# A minibinder against a DUF6933 protein

Let's start with an aspartate. It sits on a helix of our target, a DUF6933 domain-containing protein from Alkalispirochaeta, with an arginine and a methionine one turn away. Opposite charges and a greasy surface lie side by side, facing a 63-residue minibinder.

Here is the target: MILRLTAKSLKKIRTTEIDHEENQEKEKSLNEWYVNHFTLDRKGFFIITESKSLYSKIVPSAGSSKRKAFEVMIKNAFQEIENDHDFAKDKLSEEDMLICKTNNRSILGSQTDLIRMAKGIYYCHFEDADLSKINETPMSYTGSFPNKDIMEEIRKRKCF

And the starting binder: RKFSRREREIIADMFRTWFRHFRRVARANGLGNPTLEDFRRFVSKPSFVTPEVLEILDEELGR

Predicted structure:
Amino acid sequence: MILRLTAKSLKKIRTTEIDHEENQEKEKSLNEWYVNHFTLDRKGFFIITESKSLYSKIVPSAGSSKRKAFEVMIKNAFQEIENDHDFAKDKLSEEDMLICKTNNRSILGSQTDLIRMAKGIYYCHFEDADLSKINETPMSYTGSFPNKDIMEEIRKRKCF
Amino acid sequence: RKFSRREREIIADMFRTWFRHFRRVARANGLGNPTLEDFRRFVSKPSFVTPEVLEILDEELGR
Repeated sequence: MILRLTAKSLKKIRTTEIDHEENQEKEKSLNEWYVNHFTLDRKGFFIITESKSLYSKIVPSAGSSKRKAFEVMIKNAFQEIENDHDFAKDKLSEEDMLICKTNNRSILGSQTDLIRMAKGIYYCHFEDADLSKINETPMSYTGSFPNKDIMEEIRKRKCF
Repeated sequence: RKFSRREREIIADMFRTWFRHFRRVARANGLGNPTLEDFRRFVSKPSFVTPEVLEILDEELGR
């Protein structure tokens, strides 16, 4: 599994070493996740985004100041994803993680927009906010469960 | 719930960003340009979009 960290995220976990990705299976489902860092209401968060679907998990960054602590946090986040969703074929939390740099500005731009949506969701409800609701946004059509019903309804009206 | 001016701007920015991506996804799937009413119905489905939150969108649309 490949984790692509922004420079800000690498700084947060205080690592300068990146892993080699040469032997990674490129066609494997859910194999590449982008990690960015942001602050919200003076608290730090990571956003972890699957590169093809833009499915995202947001977790507090507190306690992840070292690479090993970050890897434990990521494993726990993937366990939550596996428990909450049937779309994971493999146990994501059991895979070896390669920490690499980001390499796609379009995915990073989408992640920045997801952060804007997360801030909006937070300020709707503050301490009662459920940031998992970012997955109800129309960031991806293909494989995105939150968008499927609305896109099908639009398709029926605009069918050629 | 009453929103401050800053909170309203952050929520409005969420909706503007959301609509941009809603259009992009619709176009990528051959659905053309969706209407603002299509978008309003879409964003009214998530539970965090309460009537008070939806009023902020309606203000952005000029009612």

Everything we conclude about structure and binding comes from computational prediction, with nothing measured.

Our aspartate is D113, and its neighbours are R116 and M117. Every residue I number above 100 is the target's, and the rest are the binder's. The binder's first helix runs from Y123 past D113, while its second lies near I150 and I154. Each variant is built on the best design so far, the template, and compared with it.

## Along the first helix and its flanks

We begin with I10K/N29R/K45Q. I10 rests against K119 and Y123, N29 grazes R155, and K45 lies on I150. We flag this variant as probably far looser than the template. K10 hydrogen-bonds to Y123 and R29 reaches K148, but Q45 has no steady partner. The binder shifts, and D38 loses its salt bridge to R157. Adding positive side chains near target lysines may be part of the cost.

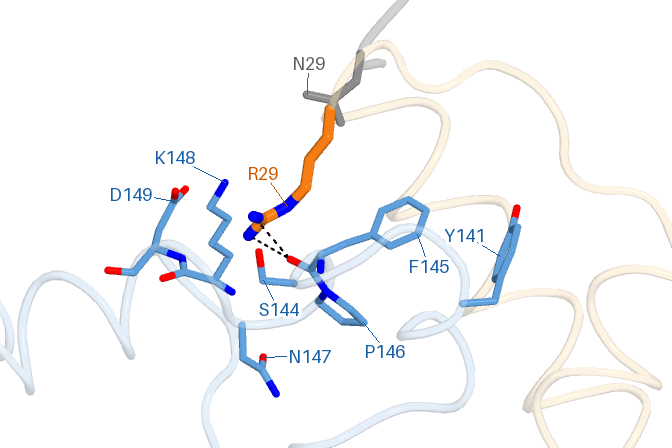
N29R near target S144, F145 and K148, with the old side chain gray, the new one orange and the target blue. Here and below, any dashes link polar atoms that lie close in one sampled model; the text counts only contacts that most of the models share.

Next comes R1D/T17K/H21V/P46K. R1 touches F126, T17 touches D113 and M117, and P46 brushes E136. H21 hydrogen-bonds to D113 and leans on P138 and M139. Scored against the template, predicted binding is much worse. No reliable pose emerges, so we have no new contacts to read, though valine certainly cannot supply histidine's side-chain hydrogen bond.

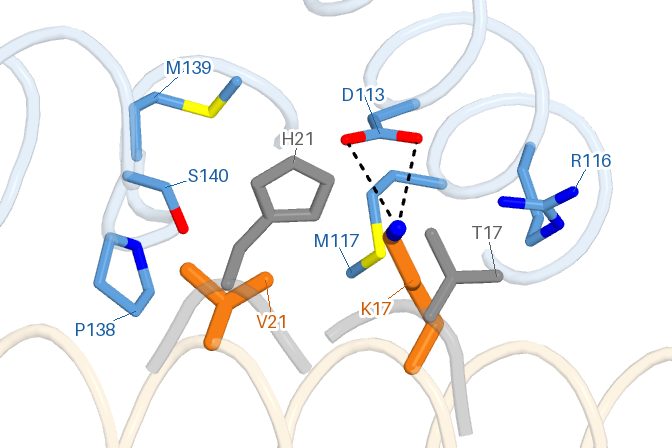
H21V and T17K beside target D113, R116, M117 and M139.

In T17Y/D38K/F48I, we again replace the threonine over D113 and M117. D38 touches I154 and pairs with R157, while F48 contacts I121 and K133 and makes a backbone hydrogen bond with H125. Bearing these substitutions, the binder is predicted to bind far less strongly. Its placement is uncertain. Reversing the charge opposite R157 is one suspect, and losing the ring at 48 is another.

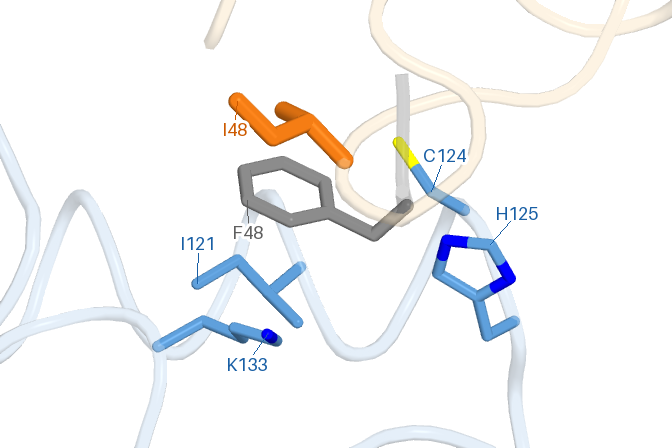
F48I beside target I121, C124, H125 and K133.

Now take I11R/F22Y/V25K/L31A. I11 sits against Y123 and C124, F22 against I150 and I154, V25 against M151, and L31 against M151, I154 and R155. As a variant of the template, this is a much weaker binder in the prediction. It finds no dependable position, plausibly because so many hydrophobic side chains turn polar or shrink at once.

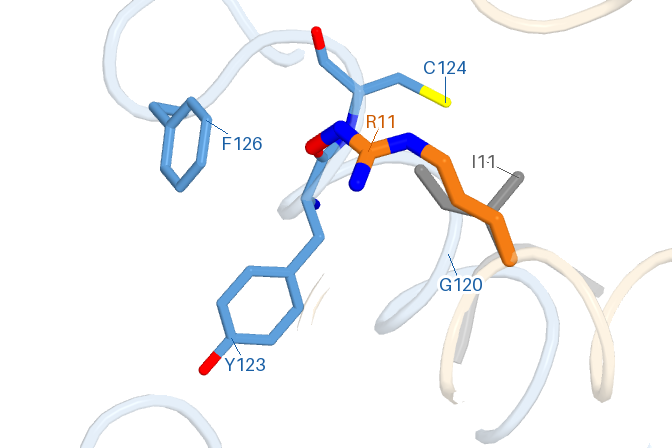
I11R beside target G120, Y123, C124 and F126.

With R6D/H21Y/F42Y, we change an arginine that skims Y123, the histidine bonded to D113, and a phenylalanine lying against P138, N147 and I150. We flag it as probably indistinguishable from the template, which stays. D6 makes no lasting contact. Y21 keeps the bond to D113 and the contacts with P138 and M139, while Y42 retains I150 and bonds to the backbone of E136. Each tyrosine seems able to cover its predecessor's main job.

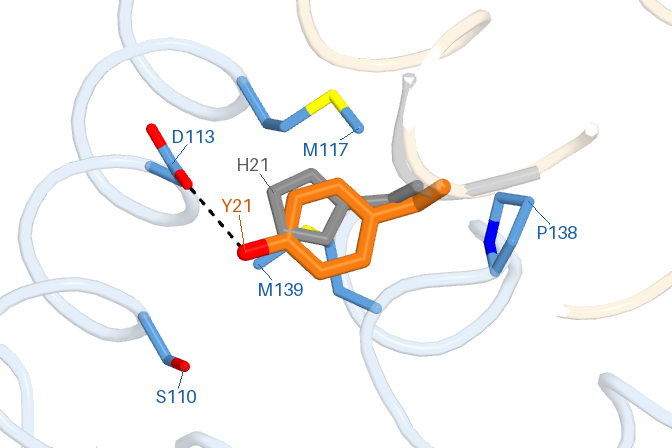
H21Y beside target D113, P138 and M139.

## The methionine face and the second helix

Consider M14L/T17K/F22Y/N33Y. M14 lies across M117, G120 and I121, next to T17 on D113 and M117. F22 meets I150 and I154, and N33 just reaches K158. Against the template, computed binding is judged far worse. The pose is unresolved. Even leucine, being branched, may fit poorly where methionine threads past a glycine, but T17K and F22Y both recur from earlier losing variants.

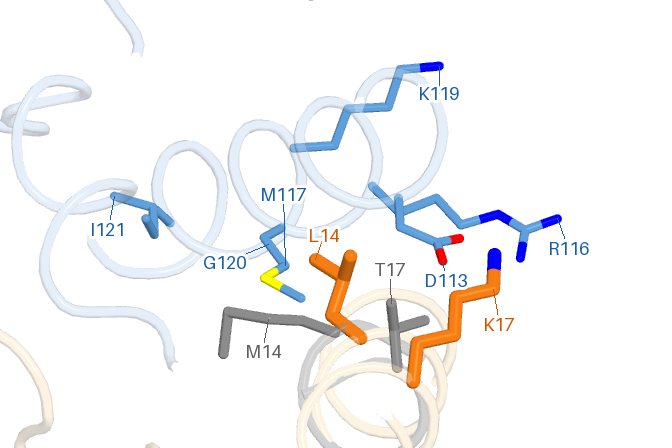
M14L and T17K, overlaid on the template's pose, near target D113, M117, G120 and I121.

I10Y/D38W/T50Y replaces the isoleucine on K119 and Y123, the aspartate paired with R157, and a threonine at the edge of H125. With these substitutions, the binder is expected to hold the target much less strongly. The model cannot place it with confidence. These bulky rings may crowd the interface, and tryptophan also gives up the salt bridge.

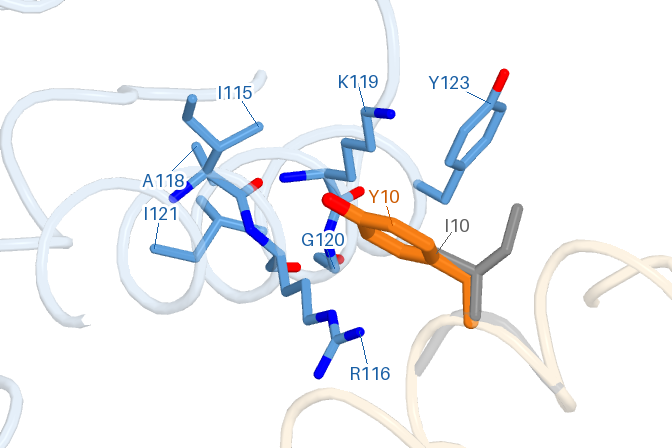
I10Y, overlaid on the template's pose, near target K119, G120 and Y123.

M14V/F22K/L31Y/F42I alters the methionine over G120, together with F22, L31 and F42, which share the surface around I150 and I154. Relative to the template, it is a far weaker predicted binder. Again there is no trustworthy pose. Valine shortens the reach at 14 and lysine brings charge to a greasy patch, and either could contribute.

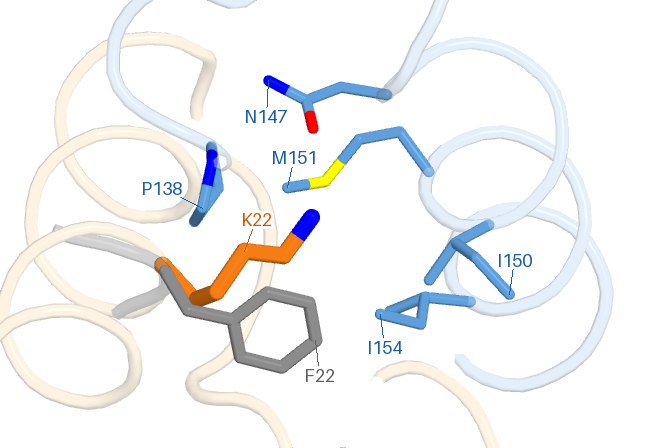
F22K, overlaid on the template's pose, near target I150, M151 and I154.

Let's look at F42I/V53M. F42 touches P138, N147 and I150, and V53, in the third helix, touches C124. This pair is flagged as probably looser than the template. M53 keeps C124, but I42 has no regular contact, and H21 trades its bond to D113 for one to the backbone of M139. Since the tyrosine variant held level, I infer that 42 needs the reach of a ring.

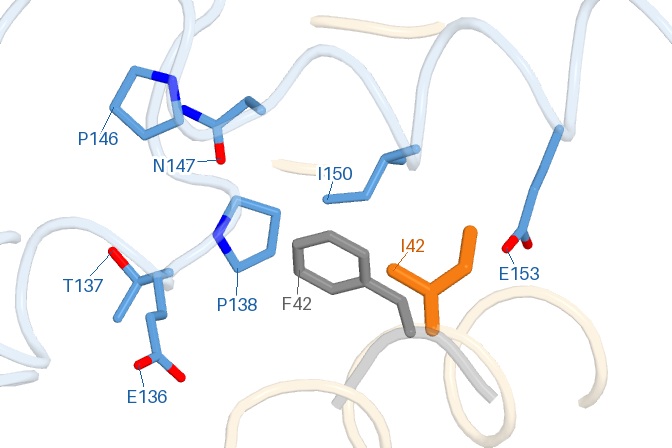
F42I beside target P138, N147 and I150.

## Around D113

In M14F/W18F/H21R/E59D, M14 and W18 both start on M117, with W18 extending to T137 and P138. H21 bonds to D113, and E59 has no steady target partner. Scored against the template, modelled binding is much worse. No convincing complex forms. Arginine could in principle pair with D113, but any such benefit apparently fails to offset reshaping this central stretch.

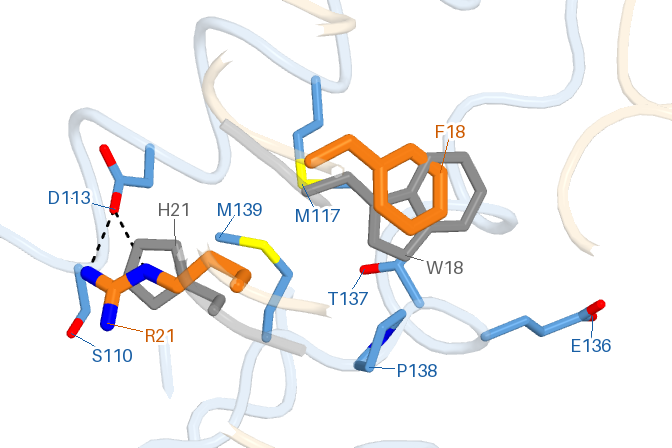
H21R and W18F beside target D113, M117, T137 and P138.

T17R/K45Y changes the threonine on D113 and M117 and the lysine on I150. Carrying both, the binder is predicted to bind much less strongly. R17 does form a salt bridge with D113, but it also comes close to the positive R116. Y45 finds no stable contact, the binder shifts, and H21 leaves M139. Repulsion and bulk at 17 may outweigh the new bridge.

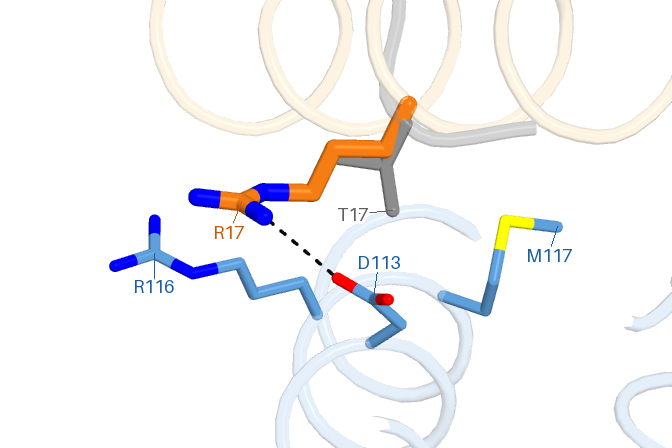
T17R beside target D113, R116 and M117.

T17R/L31R/F48N combines that arginine with changes to L31, on M151, I154 and R155, and F48, on I121, K133 and H125. As a variant of the template, it is computed to be a far weaker binder. R17 again meets both charges, R31 loses touch with the target, and N48 keeps only H125 as the pose moves. Lysine, tyrosine and arginine at 17 all appear in heavy losses, which suggests limited room, although none is tested alone.

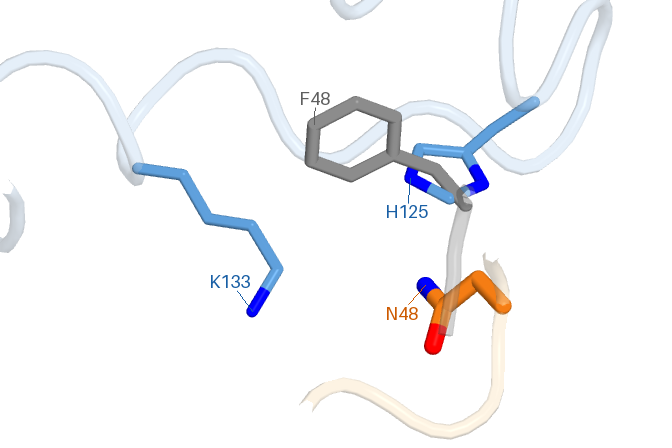
F48N near target H125 and K133, with the old binder overlaid on the new pose.

## The aromatic end, Y123 to F126

Now R1K/E7Y. R1 touches F126, and E7 lies against both Y123 and F126. We flag this one as probably tighter, and it becomes the template. K1 has no persistent contact, while Y7 keeps both aromatic neighbours. Farther along, H21 gains hydrogen bonds to S140, R24 settles against that serine, and L31 leaves M151 and R155. The gain may reflect this reseating as much as any packing between rings.

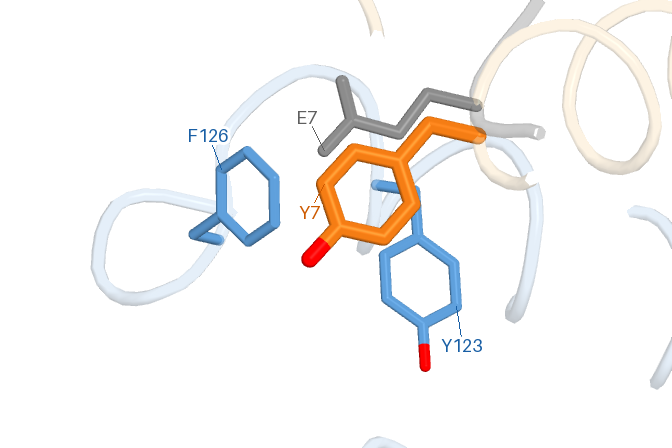
E7Y beside target Y123 and F126.

Y7E/I10V/L31M restores the glutamate in place of the tyrosine on Y123 and F126. It also trims I10, on K119 and Y123, and replaces L31, now off the target. Against the template, predicted binding is judged better, and we carry all three forward. E7 and V10 keep the same neighbours, M31 stays unengaged, K1 reaches F126, and F48 loses its backbone bond to H125. These contacts don't explain the gain, but evidently 7 need not be aromatic.

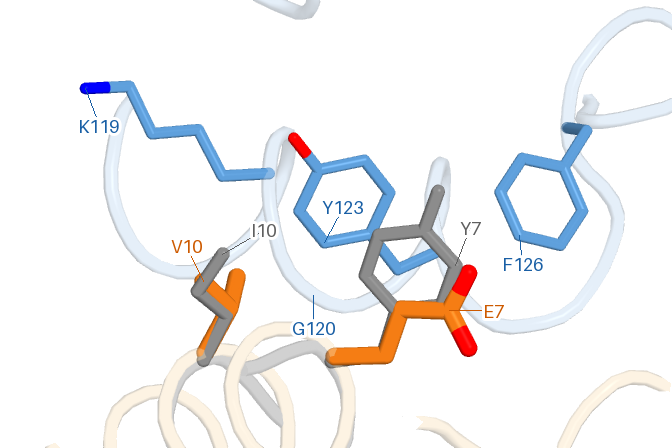
I10V and Y7E beside target K119, Y123 and F126.

In F3Y/R20M/F48M, F3 starts out brushing Y123 and C124. R20 forms a salt bridge with D113 close to R116, and F48 rests on I121, C124 and K133. Bearing these substitutions, the binder is expected to bind less strongly. Y3 remains peripheral and M20 only skims D113. M48 bonds to H125 through the backbone and touches K133 and E136, but leaves I121 and C124. Losing the bridge or the ring could each explain the decline.

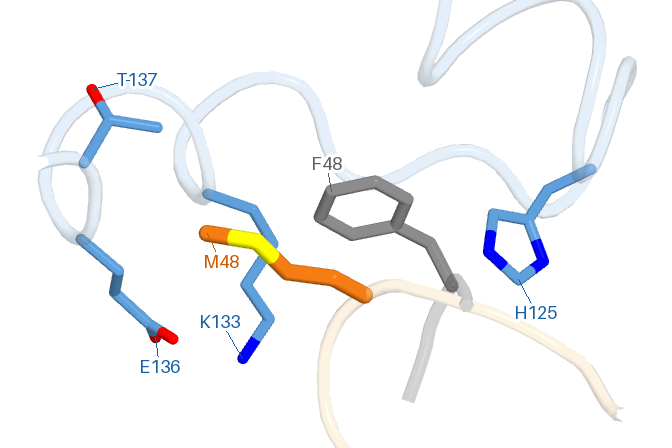
F48M near target H125, K133 and E136, with the old binder overlaid on the new pose.

## The S140 loop and the rim

Next is H21N/R24N/P46Y/S47D. H21 bonds to D113 and S140, R24 leans on S140, P46 has no steady contact, and S47 grazes H125. As a variant of the template, this is a stronger predicted binder, and it takes over. N21 preserves the hydrogen bonds, and N24 adds one to S140. Y46 lies against K133 and E136 and bonds to E136, while D47 stays marginal. Compact amides seem to suit the serine, though the tyrosine's new foothold may matter as much.

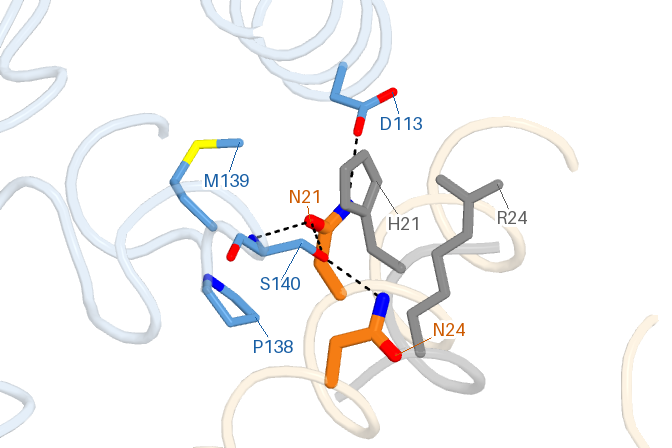
H21N and R24N beside target D113, P138, M139 and S140.

D38E/E55D swaps acids at positions with no steady target contact in this template. We flag it as probably indistinguishable, and keep the template. Neither new side chain engages the target, and charge is conserved, which likely explains the tie.

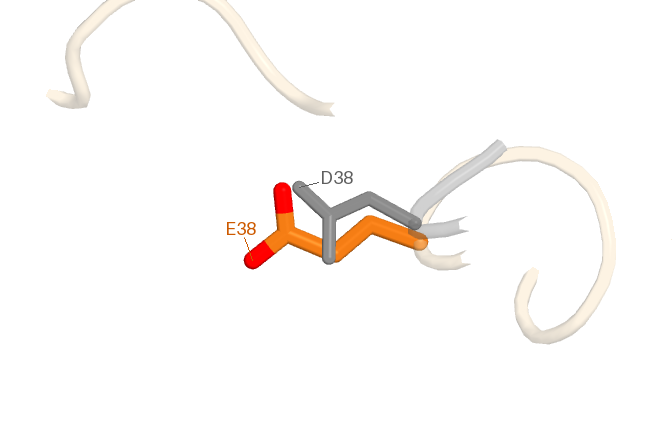
D38E, with no target residue near enough to draw.

A28K/D38E pairs that same swap at the unengaged D38 with a change to A28, which lightly touches G143. Scored against the template, computed binding is about equivalent, so neither is adopted. E38 stays clear, while K28 touches G143 and bonds to the backbone of S140. Such a bond may buy little when a flexible lysine must give up motion and water to make it.

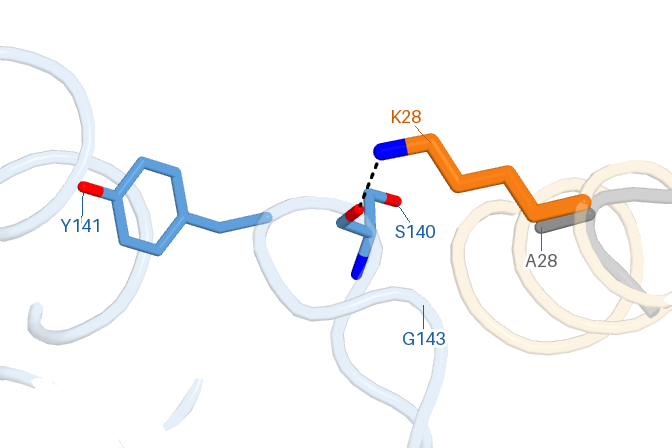
A28K beside target S140, Y141 and G143.

F3I/M14Y/N21V changes F3, at the fringe of Y123 and C124, M14, on M117 and G120, and N21, bonded to D113 and S140. With these substitutions, the binder is predicted to bind far less strongly. It has no reliable pose. Valine removes the side-chain hydrogen bonds that histidine, tyrosine and asparagine can all make at 21, and tyrosine may fit poorly at 14, so we cannot separate the causes.

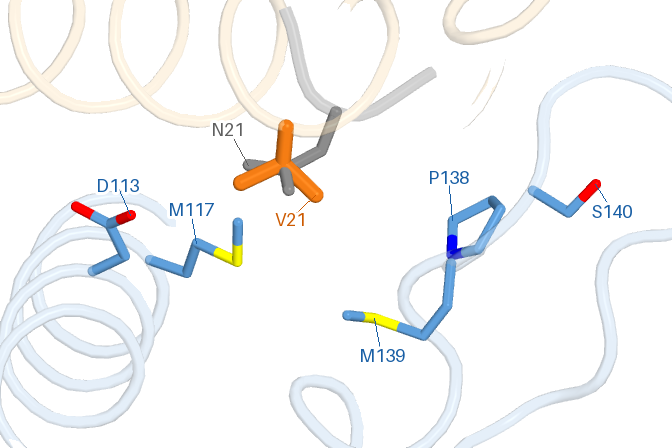
N21V beside target D113, M139 and S140.

## What this target wants

The best design overall is the template that comes from H21N/R24N/P46Y/S47D. It differs from the start by R1K/I10V/H21N/R24N/L31M/P46Y/S47D and is predicted to bind far better, with a confidently modelled interface.

Its sequence is: KKFSRREREVIADMFRTWFRNFRNVARANGMGNPTLEDFRRFVSKYDFVTPEVLEILDEELGR

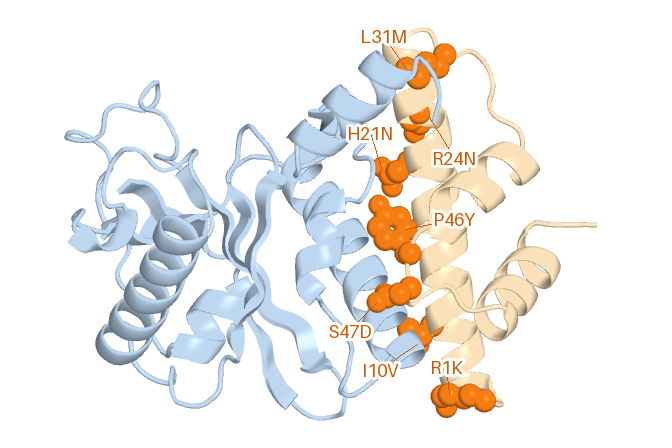
The final complex, with the target pale blue, the binder pale orange and side chains that differ from the start as orange spheres.

The predictions favor a first helix that is hydrophobic along its middle: compact V10 and I11 against Y123, M14 over M117 and G120, and W18 against M117 and P138. Around D113 and R116, they favor a small residue at 17, with R20 pairing with the aspartate and D13 with the arginine. Position 21 suits a polar side chain able to bond to both D113 and S140, with N24 also holding the serine and V25 covering P138 and M139.

Beyond that helix, they favor aromatic rings: F42 on F145, Y46 against K133 and E136, and F48 on I121, C124 and H125. The early contacts around I150 to R157 drop out of the final interface.

The designs that fare poorly in prediction have long or bulky side chains at 10 or 17, a replacement for M14, valine or arginine at 21, or no ring at 42 or 48. Since the substitutions always come in groups, treat each preference as an inference from recurring patterns.